# Side-chain replacements in a minibinder against a Xanthomonas STAS-like domain

The target was a STAS-like domain-containing protein from Xanthomonas, possibly a single domain of the full protein.

Target sequence: MLTQTMKSTMFNVAKSFSRFPGGRRKDHGQFSGEEFRNKVTIPLLDSYDHVTFDLSGTVGYSSGFLDEAFGEIGKILGISEAKRRVTILAQDDPEAVETVWLRISEASAESR

Starting binder sequence: SALKELLDKVIVLRVNSMKTFDGTVEFMKKEGFSKKLTKEFDDKSSRFIQALSILLYKLEKALN

Modelled complex:
Amino acid sequence: MLTQTMKSTMFNVAKSFSRFPGGRRKDHGQFSGEEFRNKVTIPLLDSYDHVTFDLSGTVGYSSGFLDEAFGEIGKILGISEAKRRVTILAQDDPEAVETVWLRISEASAESR
Amino acid sequence: SALKELLDKVIVLRVNSMKTFDGTVEFMKKEGFSKKLTKEFDDKSSRFIQALSILLYKLEKALN
Repeated sequence: MLTQTMKSTMFNVAKSFSRFPGGRRKDHGQFSGEEFRNKVTIPLLDSYDHVTFDLSGTVGYSSGFLDEAFGEIGKILGISEAKRRVTILAQDDPEAVETVWLRISEASAESR
Repeated sequence: SALKELLDKVIVLRVNSMKTFDGTVEFMKKEGFSKKLTKEFDDKSSRFIQALSILLYKLEKALN
């Protein structure tokens, strides 16, 4: 217990995934929200106590991408734990931050 | 360069299309269109945005 260290990380979407995020589902093509969820969102939440997702630097996000990439956090964690363990940054797109949290909240309510 | 101008034009098209698609889905939900039809529109919209994102990736590679 005393040797346990809180593990935190940051993931920059533009630098480490794509500057041109795609659509909702992986069968629509590369860099989809589904791909992001399966390769990034879920694995990072499994490995770290806190994750910051930096959405800055892309050409913008479809609502389908954001819903698929981040919404399942609400099912996995619930809204209270998601707020404790997840930070969303978007210097150039504050509406994306709002969309992510809306989808997380909706998914949390559905999974009750 | 003309290639850079094309890249910029596709970025603008993609941004404007995302806004139109989101507004249209919201309109469909507000007016009570079936979940099936709304999902079909959203899927087609998502495929369109996906195609533009792939094109942008290719255009950026061509510039470098």

The site comprised two mostly looped stretches of the target, Arg19 to Phe31 and Val59 to Ser63, faced by two helices of a 64-residue minibinder. All structures and effects on binding were a prediction model's estimates, and none was measured. Each variant was compared with its parent, the best design up to that point. Replacements always refer to the binder.

## The two helices across the site

The first variant combined Ile11Arg, Val15Ala, Tyr57Met and Glu60Arg. Ile11 and, marginally, Val15 had touched target Val59, Tyr57 had rested on Phe31, and Glu60 had lain against Phe20 while pairing with Arg19. Predicted binding was far weaker than in the parent. No reliable pose emerged, though an arginine facing target Arg19 plausibly turned attraction into repulsion.

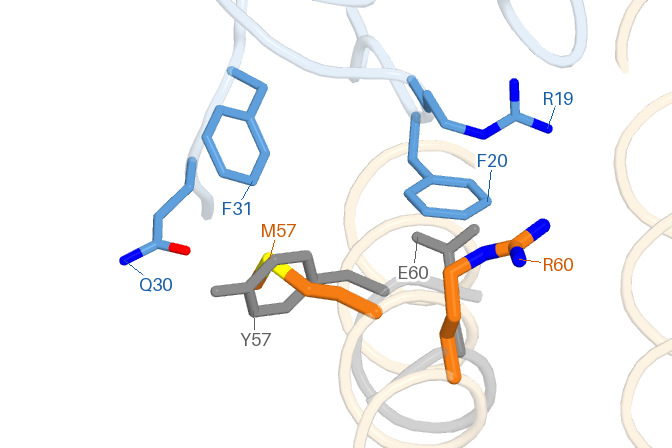
Tyr57Met and Glu60Arg near target Arg19, Phe20 and Phe31, with old side chains gray, new ones orange and target residues blue. Throughout, dashed lines are the polar contacts of just the one model drawn; the discussion ignores those that don't recur across predictions.

Ser46Gly, Gln50Glu, Ser53Ala and Glu60Arg came next. Besides the Glu60 salt bridge, they affected hydrogen bonds to the target backbone: Ser46 to Arg24, Gln50 to Gly23 and Gln30, and Ser53 to Pro21. Predicted affinity sank far below the parent's. The complex could not be modelled confidently, perhaps because several hydrogen-bond donors had gone at once.

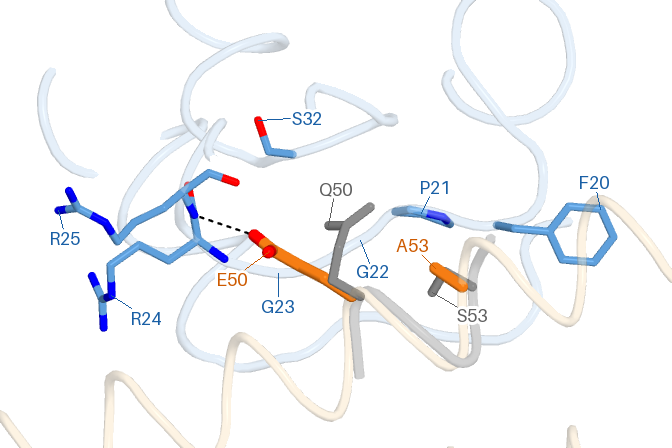
Gln50Glu and Ser53Ala beside target Phe20 to Arg25.

Ile11Asp, Asp22Ser, Ser53Ala and Glu60Tyr altered residues that had contacted target Val59, Ser63, Pro21 and Arg19, respectively. With these in place, the binder was predicted to underperform the parent badly. Its placement was uncertain, but a carboxylate would be a poor neighbour for nonpolar Val59.

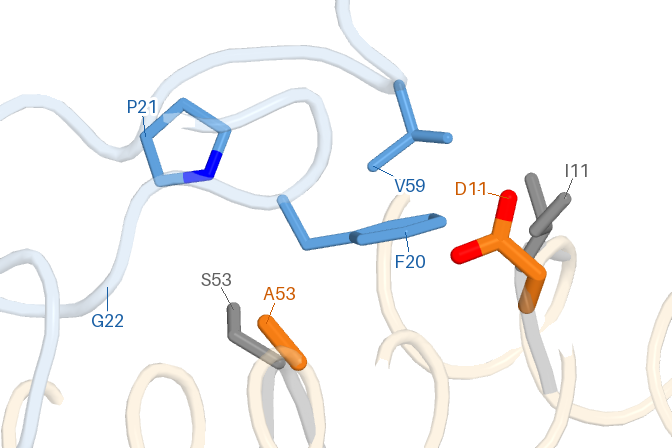
Ser53Ala and Ile11Asp, laid onto the parent's pose, near target Phe20, Pro21 and Val59.

Another variant joined Arg14Met, Ser46Leu, Arg47Asn and Ser53Met. Arg14 had hydrogen-bonded to the backbone of target Pro21, Val59 and Gly60, the serines had also bound backbone, and Arg47 had leaned on His28. Against the parent, it was computed to be much weaker. No dependable pose resulted, possibly because methionine and leucine could not supply those hydrogen bonds.

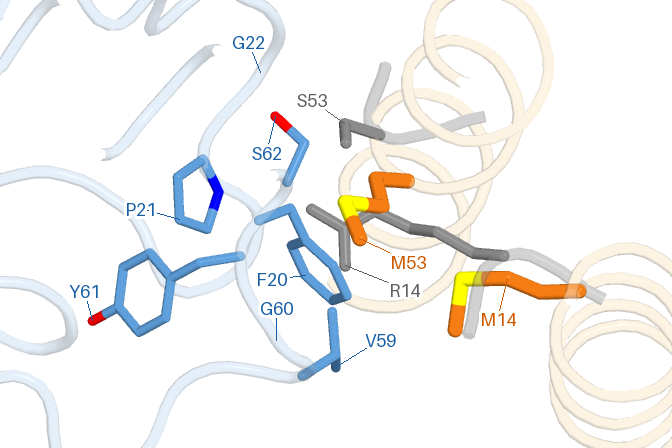
Ser53Met and Arg14Met near target Phe20, Pro21, Val59 and Gly60.

## Contacts around Ser63 and the target's arginines

Asp22Val and Leu56Ala replaced the hydrogen-bond partner of target Ser63 and a residue lying against Phe20. With both introduced, predicted affinity fell. Val22 found no lasting contact, while Ala56 still reached Phe20. Either the lost bond or thinner cover of the ring could have been responsible.

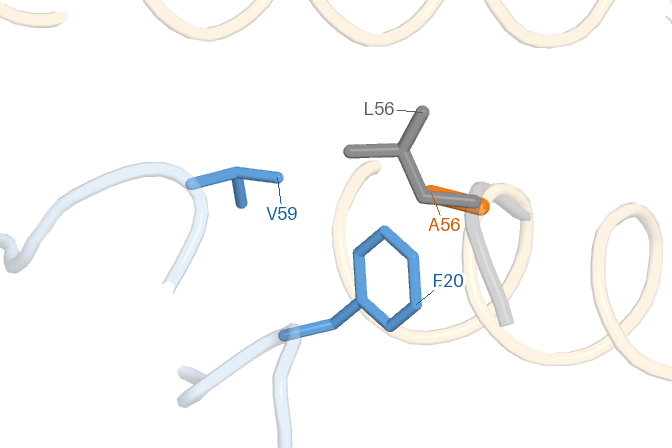
Leu56Ala with target Phe20 and Val59.

Asp42Asn and Glu60Asp altered the salt-bridge partners of target Arg24 and Arg19. The modelled grip stayed about as it was, and the parent was retained. Asn42 disengaged, but Asp60 kept its bridge. New interactions of binder Asp43 with target His28, and of binder Arg47 with target Asp27, may have compensated.

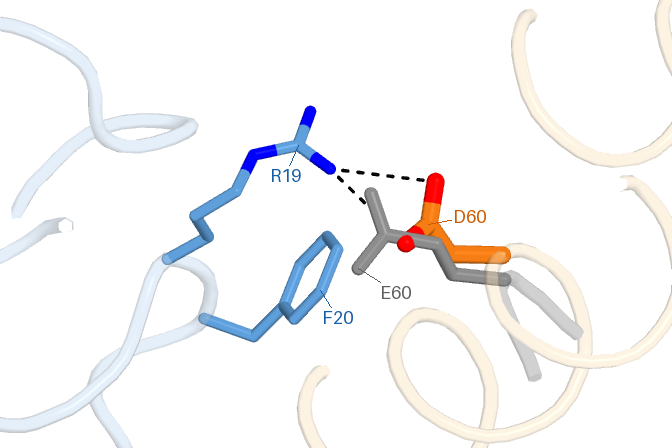
Glu60Asp beside target Arg19 and Phe20.

Ser46Leu and Arg47Ala changed the residues that had bonded to the backbone of target Arg24 and rested on His28. The variant was predicted to bind more weakly than the parent. Leu46 lay against Arg24 and Gly64, and Ala47 still touched His28, but binder Asp22 lost its bond to Ser63. The added packing apparently did not repay the missing hydrogen bonds.

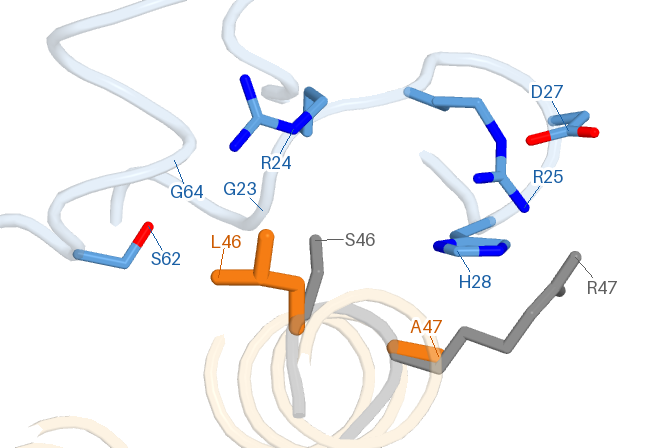
Ser46Leu and Arg47Ala near target Arg24, His28 and Gly64.

## Helix 1 and position 50 against the loops

Arg14Leu, Met18Arg, Asp22Glu and Asp43Ala were tested together. Arg14 had bound the target backbone, Met18 had covered Tyr61 and Ser62, Asp22 had bonded to Ser63, and Asp43 had grazed His28. Expected affinity dropped below the parent's. Arg18 and Glu22 reached the backbone of target Val59 and Ser63, but Leu14 only brushed Val59, Ala43 was disengaged, and binder Asp42 lost its salt bridge. The gains seemingly failed to offset these losses.

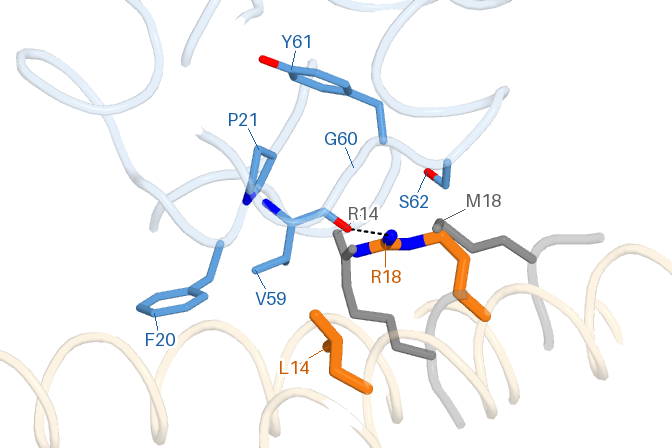
Met18Arg and Arg14Leu near target Pro21 and Val59 to Ser62.

Arg14Tyr came with Gly23Ser, Asp42Glu and Glu60Asp. Arg14 had contacted target Pro21, Val59 and Gly60, binder Gly23 had no stable partner, and the acids had paired with Arg24 and Arg19. This binder was predicted to outperform the parent and succeeded it, carrying all four replacements forward. Tyr14 packed against target Phe20 and Val59 while bonding to the Pro21 backbone, and binder Ile11, Met18 and Ile49 gained packing. Asp60 kept its bridge, while Ser23 and Glu42 stayed clear of the target. The tyrosine, offering both a ring and a hydroxyl, was the likeliest contributor, although it was not isolated.

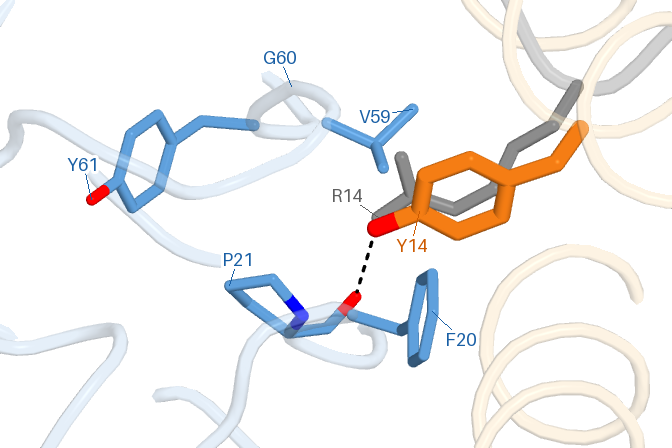
Arg14Tyr among target Phe20, Pro21 and Val59.

Ile11Thr, Tyr14Ala, Asp22Glu and Gln50Lys followed. Ile11 and Tyr14 had covered target Phe20 and Val59, Asp22 had bonded to Ser63, and Gln50 had bound the backbone of Gly23, Gly29 and Gln30. Relative to the new parent, the prediction was far weaker. No credible pose remained, perhaps because nonpolar cover had shrunk and a lysine had entered an already basic loop.

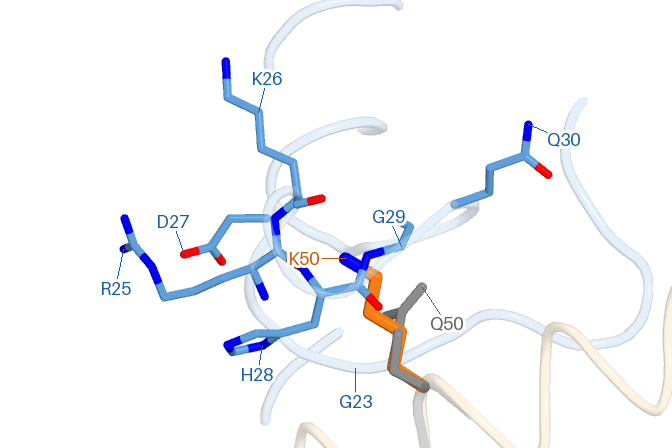
Gln50Lys, laid onto the parent's pose, near target Gly23, Arg25 and His28 to Gln30.

Tyr14Asn and Gln50Met again replaced the ring on target Phe20 and the amide bound to the loop backbone. With this pair introduced, computed affinity fell sharply. Asn14 scarcely reached Val59, and Met50 packed widely along the loop without hydrogen-bonding. Both the lost ring and unsatisfied backbone groups may have mattered.

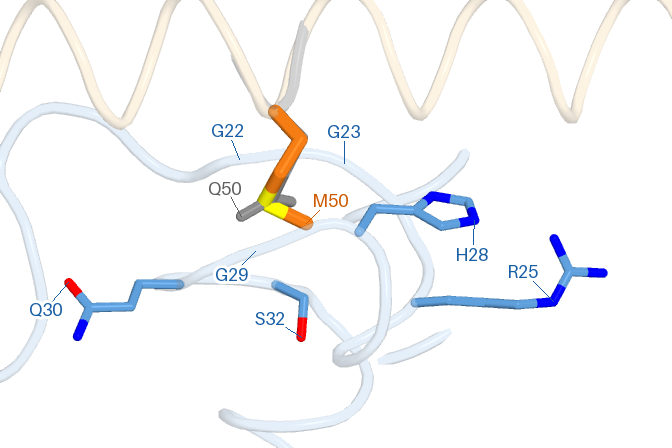
Gln50Met against target Gly22, Gly23, His28 to Gln30 and Ser32.

## Helix 2 along Arg19 to Phe31

Glu42Asp and Asp60Glu restored two starting residues. Glu42 had lacked a stable partner, whereas Asp60 had contacted target Arg19 and Phe20. The predicted grip tightened, and this variant became the parent. Asp42 regained the bridge to Arg24, and Glu60 added packing against Arg19, suggesting that side-chain length mattered as well as charge. Only Tyr14 and Ser23 now differed from the start.

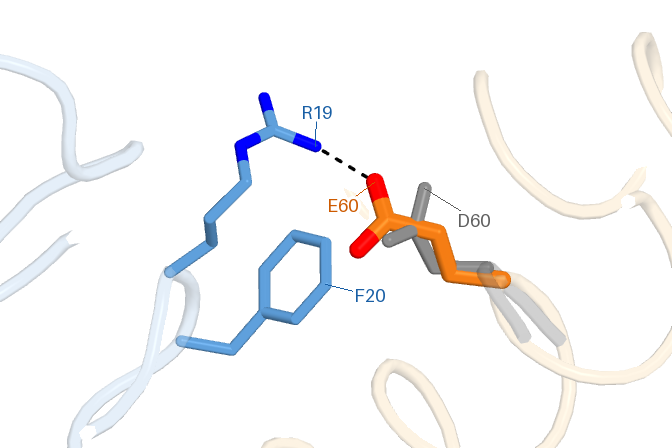
Asp60Glu beside target Arg19 and Phe20.

Tyr14Met, Asp42Tyr, Gln50Tyr and Ser53Leu changed the ring on target Phe20, the partner of Arg24 and two backbone-binding residues, of which Ser53 now bonded to Phe20. Modelled binding was much weaker than in the parent. The pose was unresolved, and bulky residues at 50 and 53 may have crowded the loop.

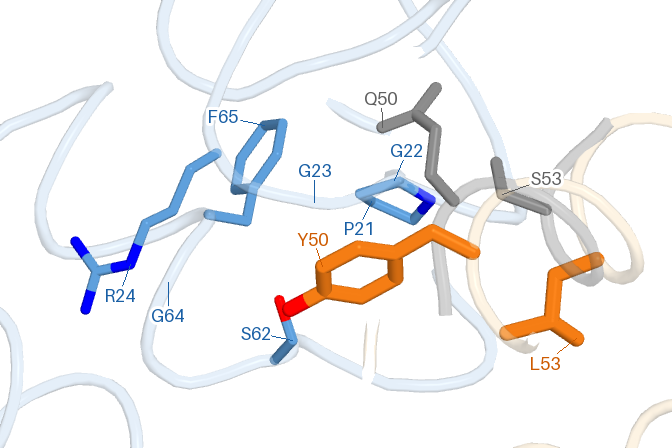
Gln50Tyr and Ser53Leu, laid onto the parent's pose, near target Pro21 to Arg24 and Ser62.

Met18Ile and Glu60Gln altered the cover of target Gly60 to Ser62 and the bridge to Arg19. Predicted affinity stayed roughly level, so the parent stood. Ile18 retained Tyr61 and Ser62, binder Tyr14 took up contact with Gly60, and Gln60 touched only Phe20. The Arg19 bridge therefore seemed dispensable in this setting.

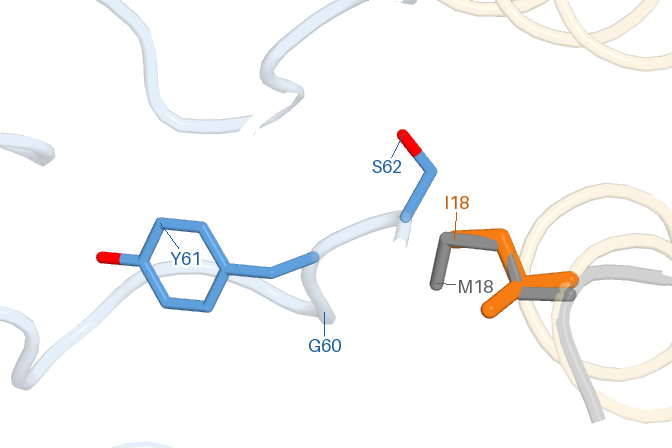
Met18Ile against target Gly60, Tyr61 and Ser62.

Asp43Glu and Gln50Ser replaced an acid that had skimmed target His28 and the amide bonded to Gly23, Gly29 and Gln30. The binder was predicted to surpass the parent, and both replacements were kept. Glu43 paired with target Arg25, and Ser50 preserved the Gly23 bond. Binder Ser46 and Arg47 gained hydrogen bonds to target His28 and the Asp27 backbone. The smaller serine may have let the loop settle against the helix, but neither replacement was tested alone.

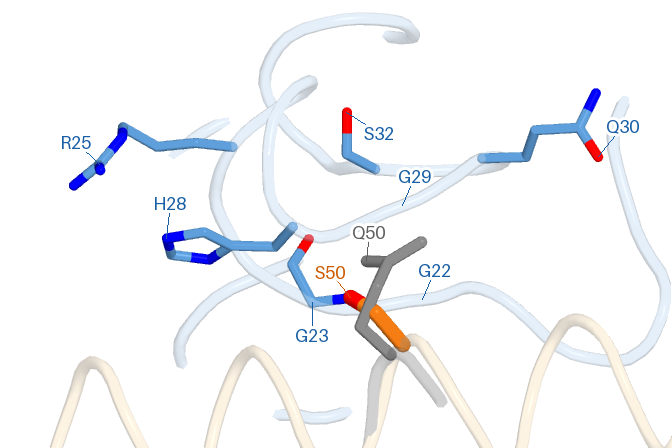
Gln50Ser near target Gly23, Arg25 and His28 to Gln30.

Glu43Asp, Arg47Leu, Ser53Ala and Glu60Pro changed the partners of target Arg25, Asp27, the Phe20 backbone and Arg19, respectively. Compared with the parent, the variant was computed to be far weaker. Asp43 kept its bridge, but Leu47 and Ala53 offered only packing, and Pro60 lost contact. Besides the missing polar bonds, proline may have disturbed the helix.

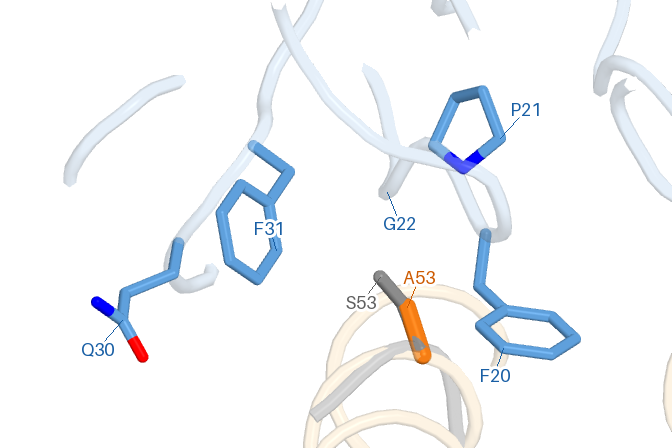
Ser53Ala near target Phe20, Pro21 and Gly22.

Ser53Glu and Glu60Tyr replaced the hydroxyl bound to the target's Phe20 backbone and the acid paired with Arg19. With both present, predicted affinity fell steeply. Tyr60 still hydrogen-bonded to Arg19, whereas Glu53 pressed against Phe20, Gly22 and Phe31. Burying a charge among these nonpolar residues was a plausible cost.

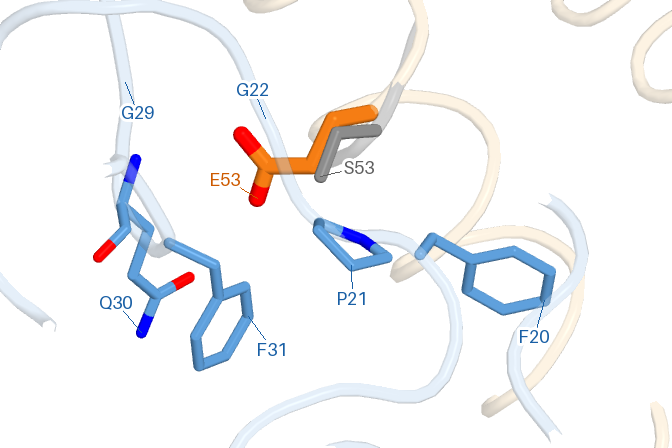
Ser53Glu among target Phe20, Gly22 and Phe31.

Tyr14Glu, Asp42Glu, Glu43Asp and Ile49Leu altered residues that had engaged target Phe20, Arg24, Arg25 and Gly22, respectively. The expected grip loosened greatly. Both salt bridges disappeared, and Glu14 and Leu49 made only glancing contacts. With so much lost together, no single cause could be assigned.

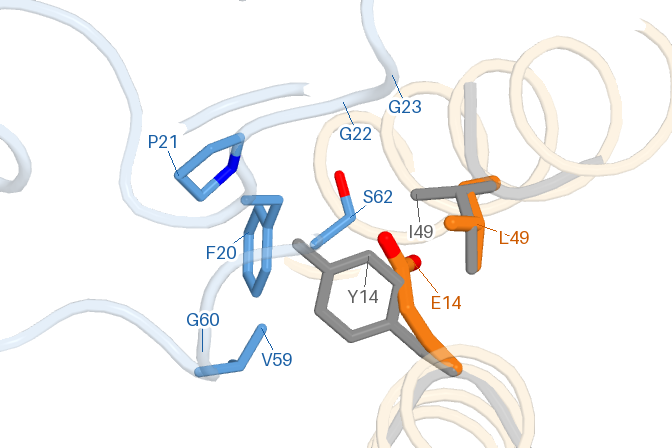
Tyr14Glu and Ile49Leu near target Phe20 to Gly23 and Val59.

## What the target favored

The best design carried Arg14Tyr, Gly23Ser, Asp43Glu and Gln50Ser. It had a confidently modelled interface and was predicted to bind far better than the starting design.

Final binder sequence: SALKELLDKVIVLYVNSMKTFDSTVEFMKKEGFSKKLTKEFDEKSSRFISALSILLYKLEKALN

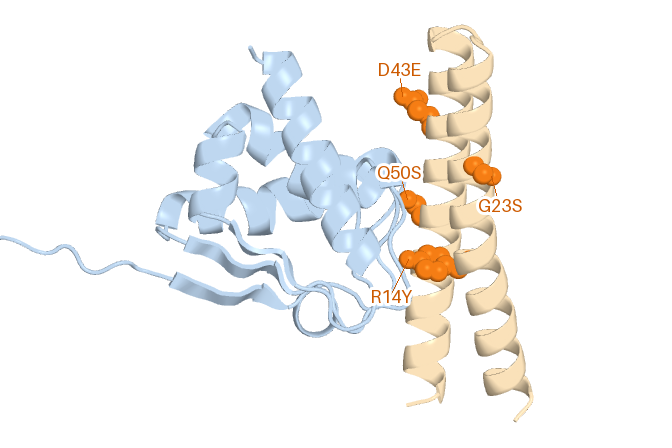
The final complex, with the target pale blue, the binder pale orange and side chains that differ from the start as orange spheres.

Although replacements were always tested in groups, the predictions favored a consistent pattern. Target Phe20 and Phe31 were best covered by nonpolar or aromatic binder residues: Ile11, Tyr14, Ile54, Leu56 and Tyr57. Tyr14 also reached Val59 and the Pro21 backbone. Along the target's first loop, the predictions favored small hydrogen-bonding side chains, with serine at binder positions 46, 50 and 53.

Around this core, the favored arrangement placed binder Asp42, Glu43 and Glu60 opposite target Arg24, Arg25 and Arg19, binder Arg47 opposite Asp27, and binder Asp22 at Ser63. Methionine or isoleucine served at position 18. The bridges at 42 and 60 could each be lost without evident cost when other contacts formed.

The changes to avoid were those found in variants predicted to bind less well: small, aliphatic or acidic residues at 14, polar residues at 11, arginine or proline at 60, and bulky, charged or non-hydrogen-bonding side chains in place of the three serines.